# Tuning an antibody against a helix-turn-helix regulator

Small side chains give an antibody little to grip, and charged ones are costly to bury without a partner. The site considered here, on a helix-turn-helix transcriptional regulator from Coriobacteriia, posed both problems: its helices and loops mixed alanine and glycine with lysine, arginine and aspartate. All structures and binding effects described below were predicted by computation, and none was measured at the bench.

Target sequence: MTNFKKAVGHRIRVARTDARMTQEDLAKASGVSPTGIVNIENGYSSPTLENAYKIAKAIGCTVNDLCGWGQR

Starting antibody Fv: VH: QVQLQESGPGLVKPSQTLSLTCTVSGGSISDDLATWSWIRQPPGKGLEWIGVINNNGYTKYSPSLKSRVSISWDTSKNQFSLKLSSVTPADTAVYYCARNDWGLGSWFIAYWGQGTMVTVSS VL: QSALTQPPSVSGTPGQSVTISCAGANNDPGLLDRLSWYQQLPGTAPKLMIYKVSNRPSGIPDRFSGSKSGNTASLTISGLQAEDEADYYCASRLRGGITVFGTGTKLTVL

Backbone model:
């Protein structure tokens, strides 16, 4: 039920920390609210397609990366 | 077509703050598919990335310069700016402003200004 | 020490092919997947030639091509012409979101 949400949230957290960003940095860079970032990373909510795109672009990866498929 | 033009003093004394402005035409600095960078090149040497600002005002800087550098923007003038404090002769370089585009999941430098020479000398 | 290392110079004769290499650090397997190439003619600003390894923007001749294999990316210039004499830089994004340029390669056309 929540395995996908948890997996996406974990991938965002890993990608964000690899980019040396705090949750507040990612919120600023993406334009997604700080509360939204926290909830998405913890697996409490799924991002909308628009917010997933904004997050991926702010980090410098793809929405496919966040879904676990990769671009290759 | 997007064009970028650097402006600012060509000569700065040591210990002062270098201040440059990039004026953007043919596109909006608020475009969420673009980010805006400063890059420099000391005479006879390679390119050195300084930093970037995105459409939300978020900035990222080169670790070697981050204690001395600030990038800001003015959306009403469609401009973004560089301040580099406490300059020394080692900061003498051609300074470029640039637009990065987003494509295929990556940022790349799509448009460059013509560059402006800044000399740091007493 | 740069995370992207290029030979200081390469040379070729008109009509031949040359390859400029860009070697990446081992600790970031995605570094070369985001690689772009820039040409800097003498006295001018750099110009984008290739982005994301092998993609050619509009207006760039198809004799410029990009590839990667292992831990090395390559820019290949076929049908070499005198106006190709320039400095060439690769660039990519490190972990941490910092952009880095390669060390630069001077191409001489003999």
């Amino acid at each position: 039920m929540t395995n996908f949400k948890k997996a996406v949230g974990h991938r965002i957290r890993v990608a964000r920390t690899d980019a040396r960003m705090t949750q507040e940095d990612l919120a600023k860079a993406s334009g997604v609210s700080p509360t939204g970032i926290v909830n998405i990373e913890n697996g409490y909510s799924s991002p909308t397609l628009e917010n997933a795109y904004k997050i991926a672009k702010a980090i410098g990866c793809t929405v496919n990366d966040l879904c676990g498929w990769g671009q290759r | 077509q997007v064009q970028l033009q650097e402006s600012g003093p060509g000569l700065v004394k040591p210990s002062q703050t270098l201040s440059l402005t990039c004026t953007v035409s043919g596109g909006s600095i608020s475009d969420d598919l673009a980010t805006w960078s400063w890059i420099r090149q000391p005479p006879g040497k390679g390119l050195e990335w300084i930093g970037v600002i995105n459409n939300n005002g978020y900035t990222k800087y080169s670790p070697s310069l981050k204690s001395r550098v600030s990038i800001s923007w003015d959306t009403s003038k469609n401009q973004f700016s560089l301040k580099l404090s406490s300059v020394t002769p080692a900061d003498t370089a051609v300074y470029y402003c640039a637009r990065n585009d987003w494509g295929l999941g990556s940022w790349f430098i799509a448009y460059w200004g013509q560059g402006t020479m800044v000399t740091v000398s007493s | 020490q740069s995370a992207l290392t290029q030979p200081p110079s390469v040379s070729g004769t008109p009509g031949q092919s040359v390859t400029i290499s860009c070697a990446g650090a081992n600790n970031d397997p995605g570094l070369l997947d985001r690689l772009s190439w820039y040409q800097q003619l003498p006295g001018t600003a750099p110009k984008l030639m290739i982005y994301k390894v092998s993609n050619r923007p509009s207006g760039i001749p198809d004799r410029f091509s990009g590839s990667k294999s292992g831990n090395t990316a390559s820019l290949t210039i076929s049908g070499l012409q005198a106006e190709d004499e320039a400095d060439y830089y690769c660039a990519s994004r490190l972990r941490g979101g910092i952009t880095v340029f390669g060390t630069g390669t001077k191409l001489t056309v003999l």

HC and LC denote the antibody's heavy and light chains, each numbered sequentially. Every mutant was built on, and compared with, the best design so far, called the working design.

In the starting model, HC Asn54, Asn56 and Tyr58 of CDR-H2 gathered around target Ala29. HC Asp32 of CDR-H1 and HC Trp102 and Trp107 of CDR-H3 converged on target Lys57.

## HC Tyr58→Ser

This CDR-H2 substitution was predicted to be strongly deleterious. The tyrosine had lain against target Met21, Asp25, Lys28 and Ala29, whereas the serine mutant could not be docked with confidence. Serine kept a hydroxyl but lacked the ring, which probably supplied the packing surface.

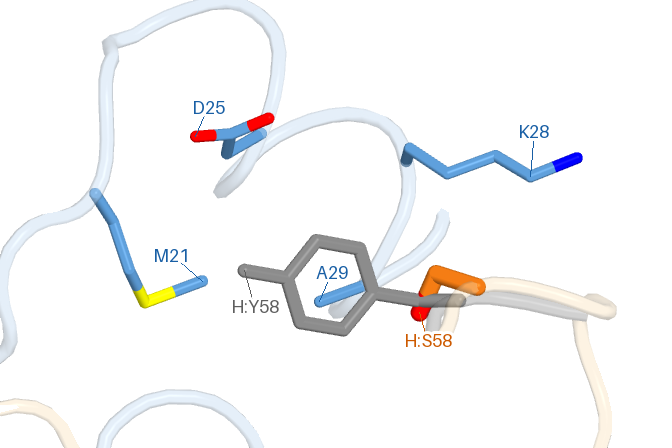
HC Tyr58→Ser laid onto the earlier pose, with the old side chain gray, the new one orange, and target Met21, Asp25, Lys28 and Ala29 blue. The close-ups each come from a single predicted structure, whose polar contacts are dashed; the text goes by what most predictions agree on, which may be fewer bonds.

## HC Gly57→Pro

Proline at the neighboring position was also predicted to be highly deleterious. The glycine had only grazed target Lys28, yet replacing it left no reliable pose. Proline restricts backbone angles and may have distorted the turn between HC Asn56 and Tyr58.

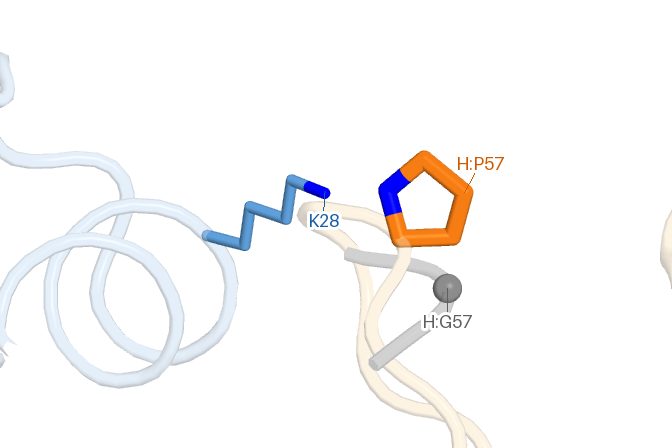
HC Gly57→Pro beside target Lys28.

## HC Leu104→Glu

The prediction for this CDR-H3 substitution was neutral. Neither leucine nor glutamate held a lasting contact with the target, so the added charge apparently had nothing to act on.

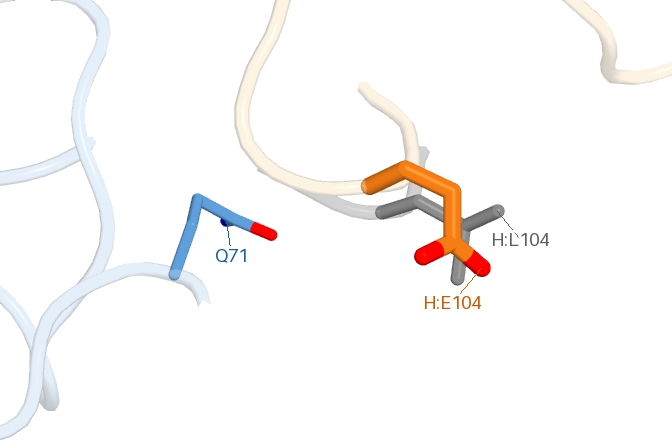
HC Leu104→Glu with target Gln71.

## HC Tyr58→Arg

Arginine in this CDR-H2 position was predicted to be severely deleterious. Although it could in principle pair with target Asp25, no credible complex emerged. A long, flexible cation was evidently a poor replacement for a flat ring spanning target Met21 and Ala29.

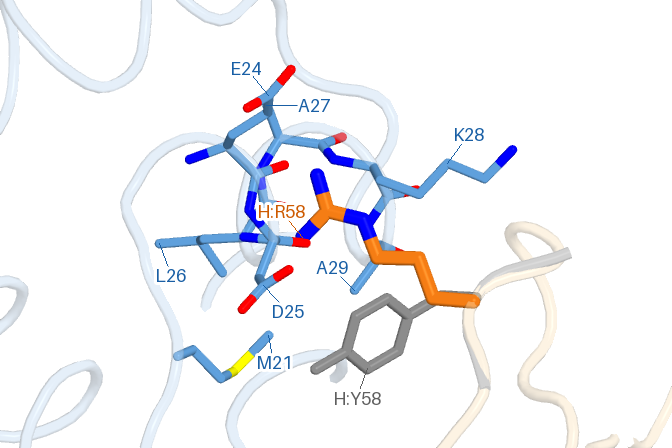
HC Tyr58→Arg superposed on the earlier pose, with target residues including Met21, Asp25, Lys28 and Ala29.

## HC Gly105→Asn

A deleterious effect was predicted for this CDR-H3 substitution. Glycine had brushed target Gly60, Cys61 and Thr62. Asparagine packed against Thr62, but HC Trp107 lost its hydrogen bond to the backbone of target Lys57, suggesting that the added bulk shifted the loop.

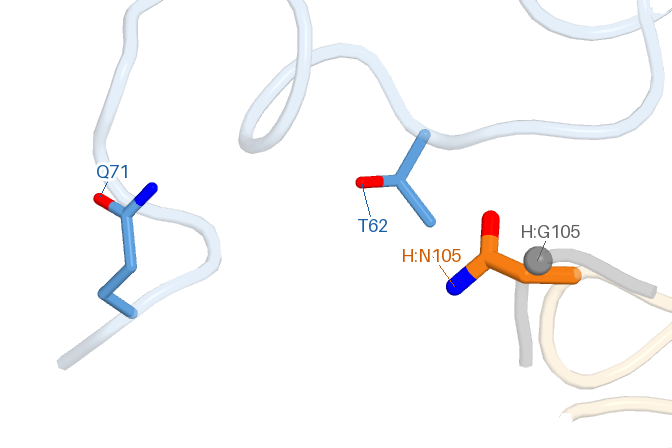
HC Gly105→Asn with target Thr62 and Gln71.

## HC Asn54→Leu

Leucine here in CDR-H2 was predicted to be strongly deleterious. Asparagine had hydrogen-bonded to the backbone of target Ala29; with leucine, the binding pose became uncertain. The two are similar in size, so the missing polar amide was the likely cause.

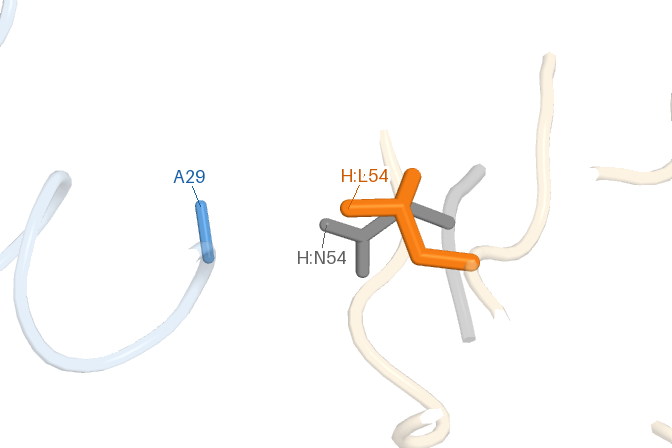
HC Asn54→Leu next to target Ala29.

## LC Gly97→Gln

This CDR-L3 substitution was predicted to be beneficial. Where glycine had scarcely reached target Ala19, glutamine packed against Ala19 and Met21 and hydrogen-bonded to the backbone of target Ala58 and Ile59. LC Arg95 also settled against target Arg20.

Glutamine plausibly suited this spot because its methylenes could cover nonpolar surface while its amide reached the exposed backbone at a helix end. The mutant became the working design.

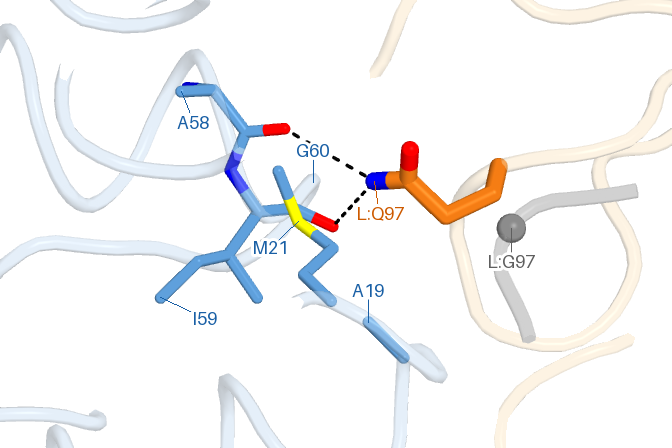
LC Gly97→Gln among target Ala19, Met21, Ala58, Ile59 and Gly60.

## HC Tyr58→Arg with LC Gln97 in place

On the new background, arginine was again predicted to be severely deleterious. The tyrosine's packing gave way to an unreliable pose, so the added light-chain contacts did not appear to compensate for losing the ring.

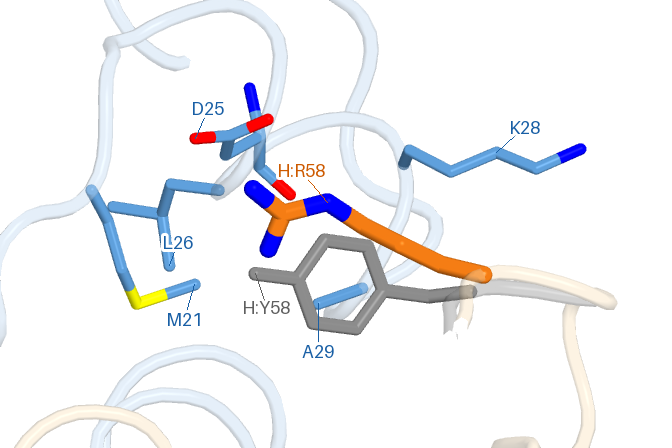
HC Tyr58→Arg overlaid on the earlier pose, with target Met21, Asp25, Leu26, Lys28 and Ala29.

## LC Leu35→Val

Shortening this CDR-L1 side chain was predicted to be neutral. Neither residue engaged the target consistently, and the working design kept its leucine.

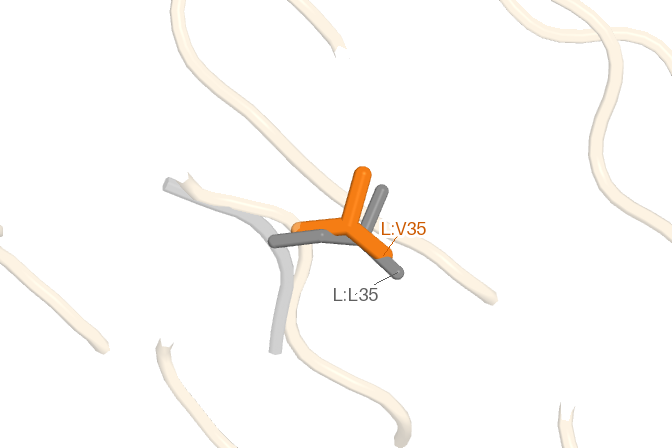
LC Leu35→Val, with no target residue near enough to draw.

## HC Ser106→His and LC Leu35→Val

Together, these CDR-H3 and CDR-L1 substitutions were predicted to be neutral. Neither position made a stable target contact before or after. Since the valine alone had changed little, the histidine seemed merely tolerated, and the pair was not kept.

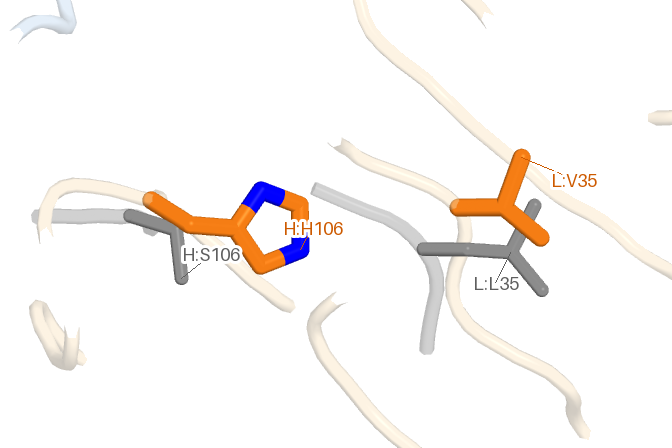
HC Ser106→His and LC Leu35→Val, with no target residue within drawing range.

## HC Tyr58→Thr and LC Gln97→Glu

The prediction for this double mutant was strongly deleterious. No dependable pose remained to preserve either the tyrosine's packing or the glutamine's contacts. Threonine lacked the ring, and glutamate's carboxylate could not donate hydrogen bonds to backbone carbonyls. Either might have been responsible, since neither was tried alone.

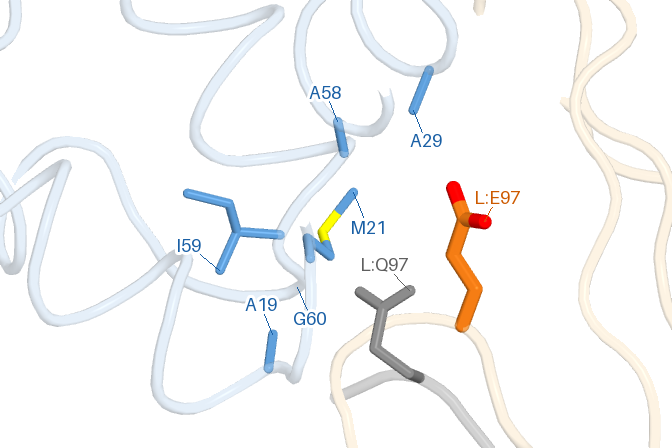
LC Gln97→Glu placed on the earlier pose, with target Ala19, Met21, Ala29, Ala58, Ile59 and Gly60.

## LC Arg95→Phe

Phenylalanine at this CDR-L3 position was predicted to be neutral. Arginine had packed against target Arg20 despite their like charges. Phenylalanine removed that pairing and packed against both Ala19 and Arg20 of the target. The contacts did not explain why this brought no gain, and arginine stayed.

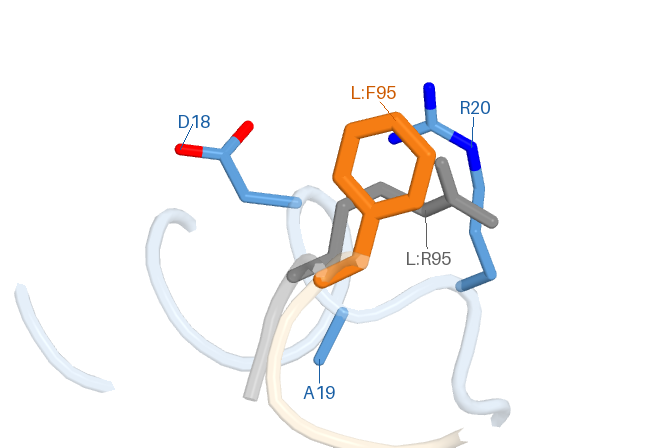
LC Arg95→Phe with target Asp18, Ala19 and Arg20.

## HC Leu33→Asp and HC Ser106→His

This combination of CDR-H1 and CDR-H3 substitutions was predicted to be beneficial. HC Leu33 had made only glancing contact with target Tyr53. Aspartate hydrogen-bonded to that tyrosine and formed a salt bridge with target Lys57, a natural partner for a carboxylate. HC His106, like the serine before it, had no persistent contact.

The new interactions all came from the aspartate, but it was never tried alone, so the predicted gain belonged to the pair. Both entered the working design.

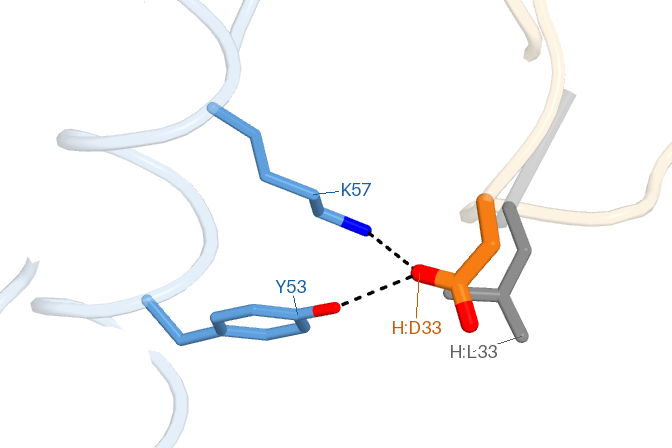
HC Leu33→Asp with target Tyr53 and Lys57.

## HC Asn54→Tyr

Tyrosine at this CDR-H2 position was predicted to be highly deleterious. The hydrogen bond to the backbone of target Ala29 gave way to faint contact with target Ala29 and Ala58. HC Asn56 gained a bond to the backbone of target Lys28, but HC Tyr58 lost its packing on target Asp25. Taken with the leucine result, this suggested a need for a compact hydrogen-bonding side chain.

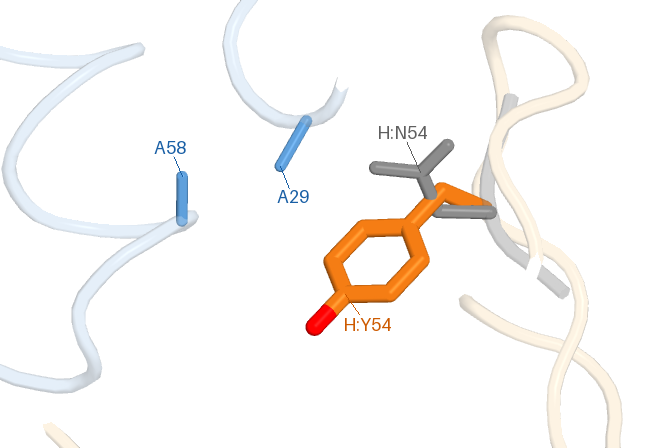
HC Asn54→Tyr with target Ala29 and Ala58.

## HC Gly105→Lys

Lysine here in CDR-H3 was predicted to be deleterious. Like asparagine, it replaced glycine's light touch with packing on target Thr62, and again a nearby tryptophan paid: HC Trp102 lost contact with target Cys61. Two chemically different side chains had disturbed their neighbors, implying that the loop needed glycine's small size or flexibility.

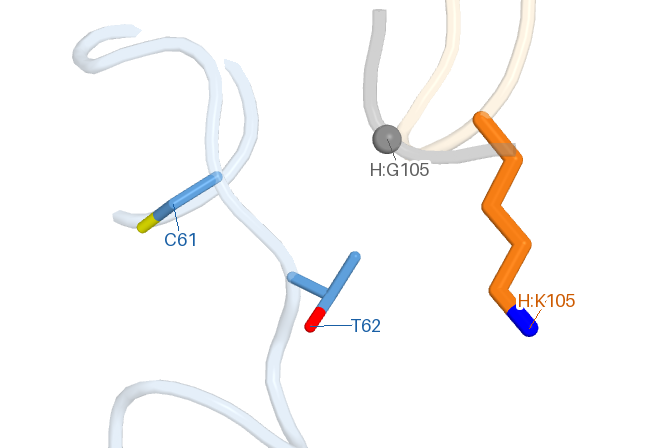
HC Gly105→Lys with target Cys61 and Thr62.

## LC Gly96→Arg

A beneficial effect was predicted for this CDR-L3 substitution. Glycine had only skimmed target Ile59, while arginine packed against target Gly60 and hydrogen-bonded to its backbone. No salt bridge appeared, so reach and hydrogen bonding probably mattered more than charge. The substitution joined the working design.

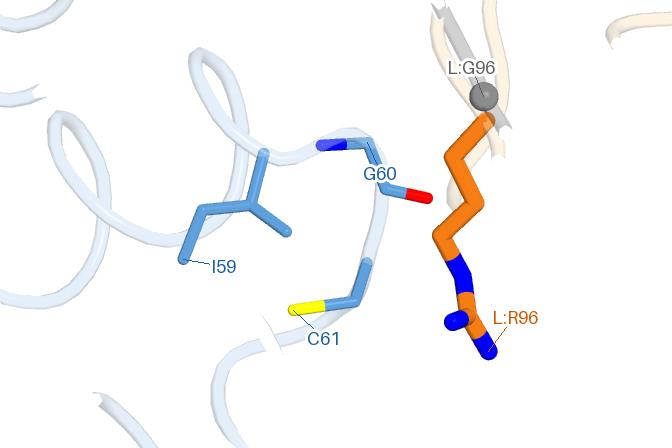
LC Gly96→Arg with target Ile59, Gly60 and Cys61.

## The resulting design

The best design overall carried HC Leu33→Asp, HC Ser106→His, LC Gly96→Arg and LC Gly97→Gln. It was predicted to bind far better than the starting antibody, and its interface was modelled with confidence.

Final sequence: VH: QVQLQESGPGLVKPSQTLSLTCTVSGGSISDDDATWSWIRQPPGKGLEWIGVINNNGYTKYSPSLKSRVSISWDTSKNQFSLKLSSVTPADTAVYYCARNDWGLGHWFIAYWGQGTMVTVSS VL: QSALTQPPSVSGTPGQSVTISCAGANNDPGLLDRLSWYQQLPGTAPKLMIYKVSNRPSGIPDRFSGSKSGNTASLTISGLQAEDEADYYCASRLRRQITVFGTGTKLTVL

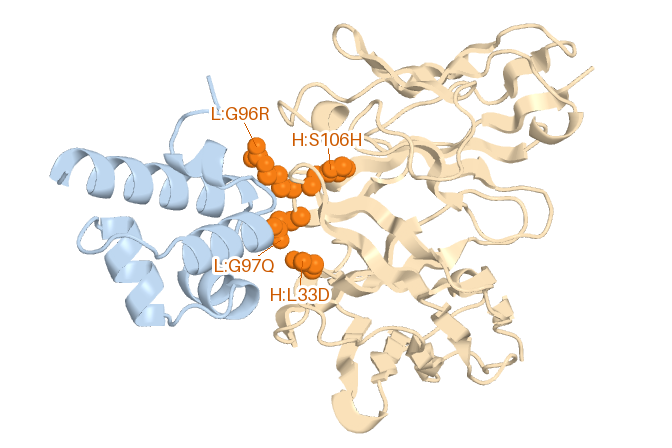
The whole final complex, with the target pale blue, the antibody pale orange, and side chains that differ from the start as orange spheres.

## What this target asks of a binder

The predictions favored hydrogen bonds to the target's backbone, supported by aromatic packing. Around target Ala29, that meant compact amides at HC Asn54 and Asn56 and a ring at HC Tyr58. Around target Tyr53 and Lys57, the preferred model used a carboxylate at HC Asp33, introduced alongside HC His106. HC Asp32, Trp102 and Trp107 also held this patch, though they were never varied.

In CDR-L3, the predictions favored long hydrogen-bond donors, LC Arg96 and Gln97, reaching the target backbone from Ala58 to Gly60. They disfavored removing the HC Tyr58 ring, putting leucine or tyrosine at HC Asn54, placing proline at HC Gly57, and enlarging HC Gly105. The substitutions tried at HC Leu104, LC Leu35 and LC Arg95 made little predicted difference. New contacts were most promising when they left the existing ones intact.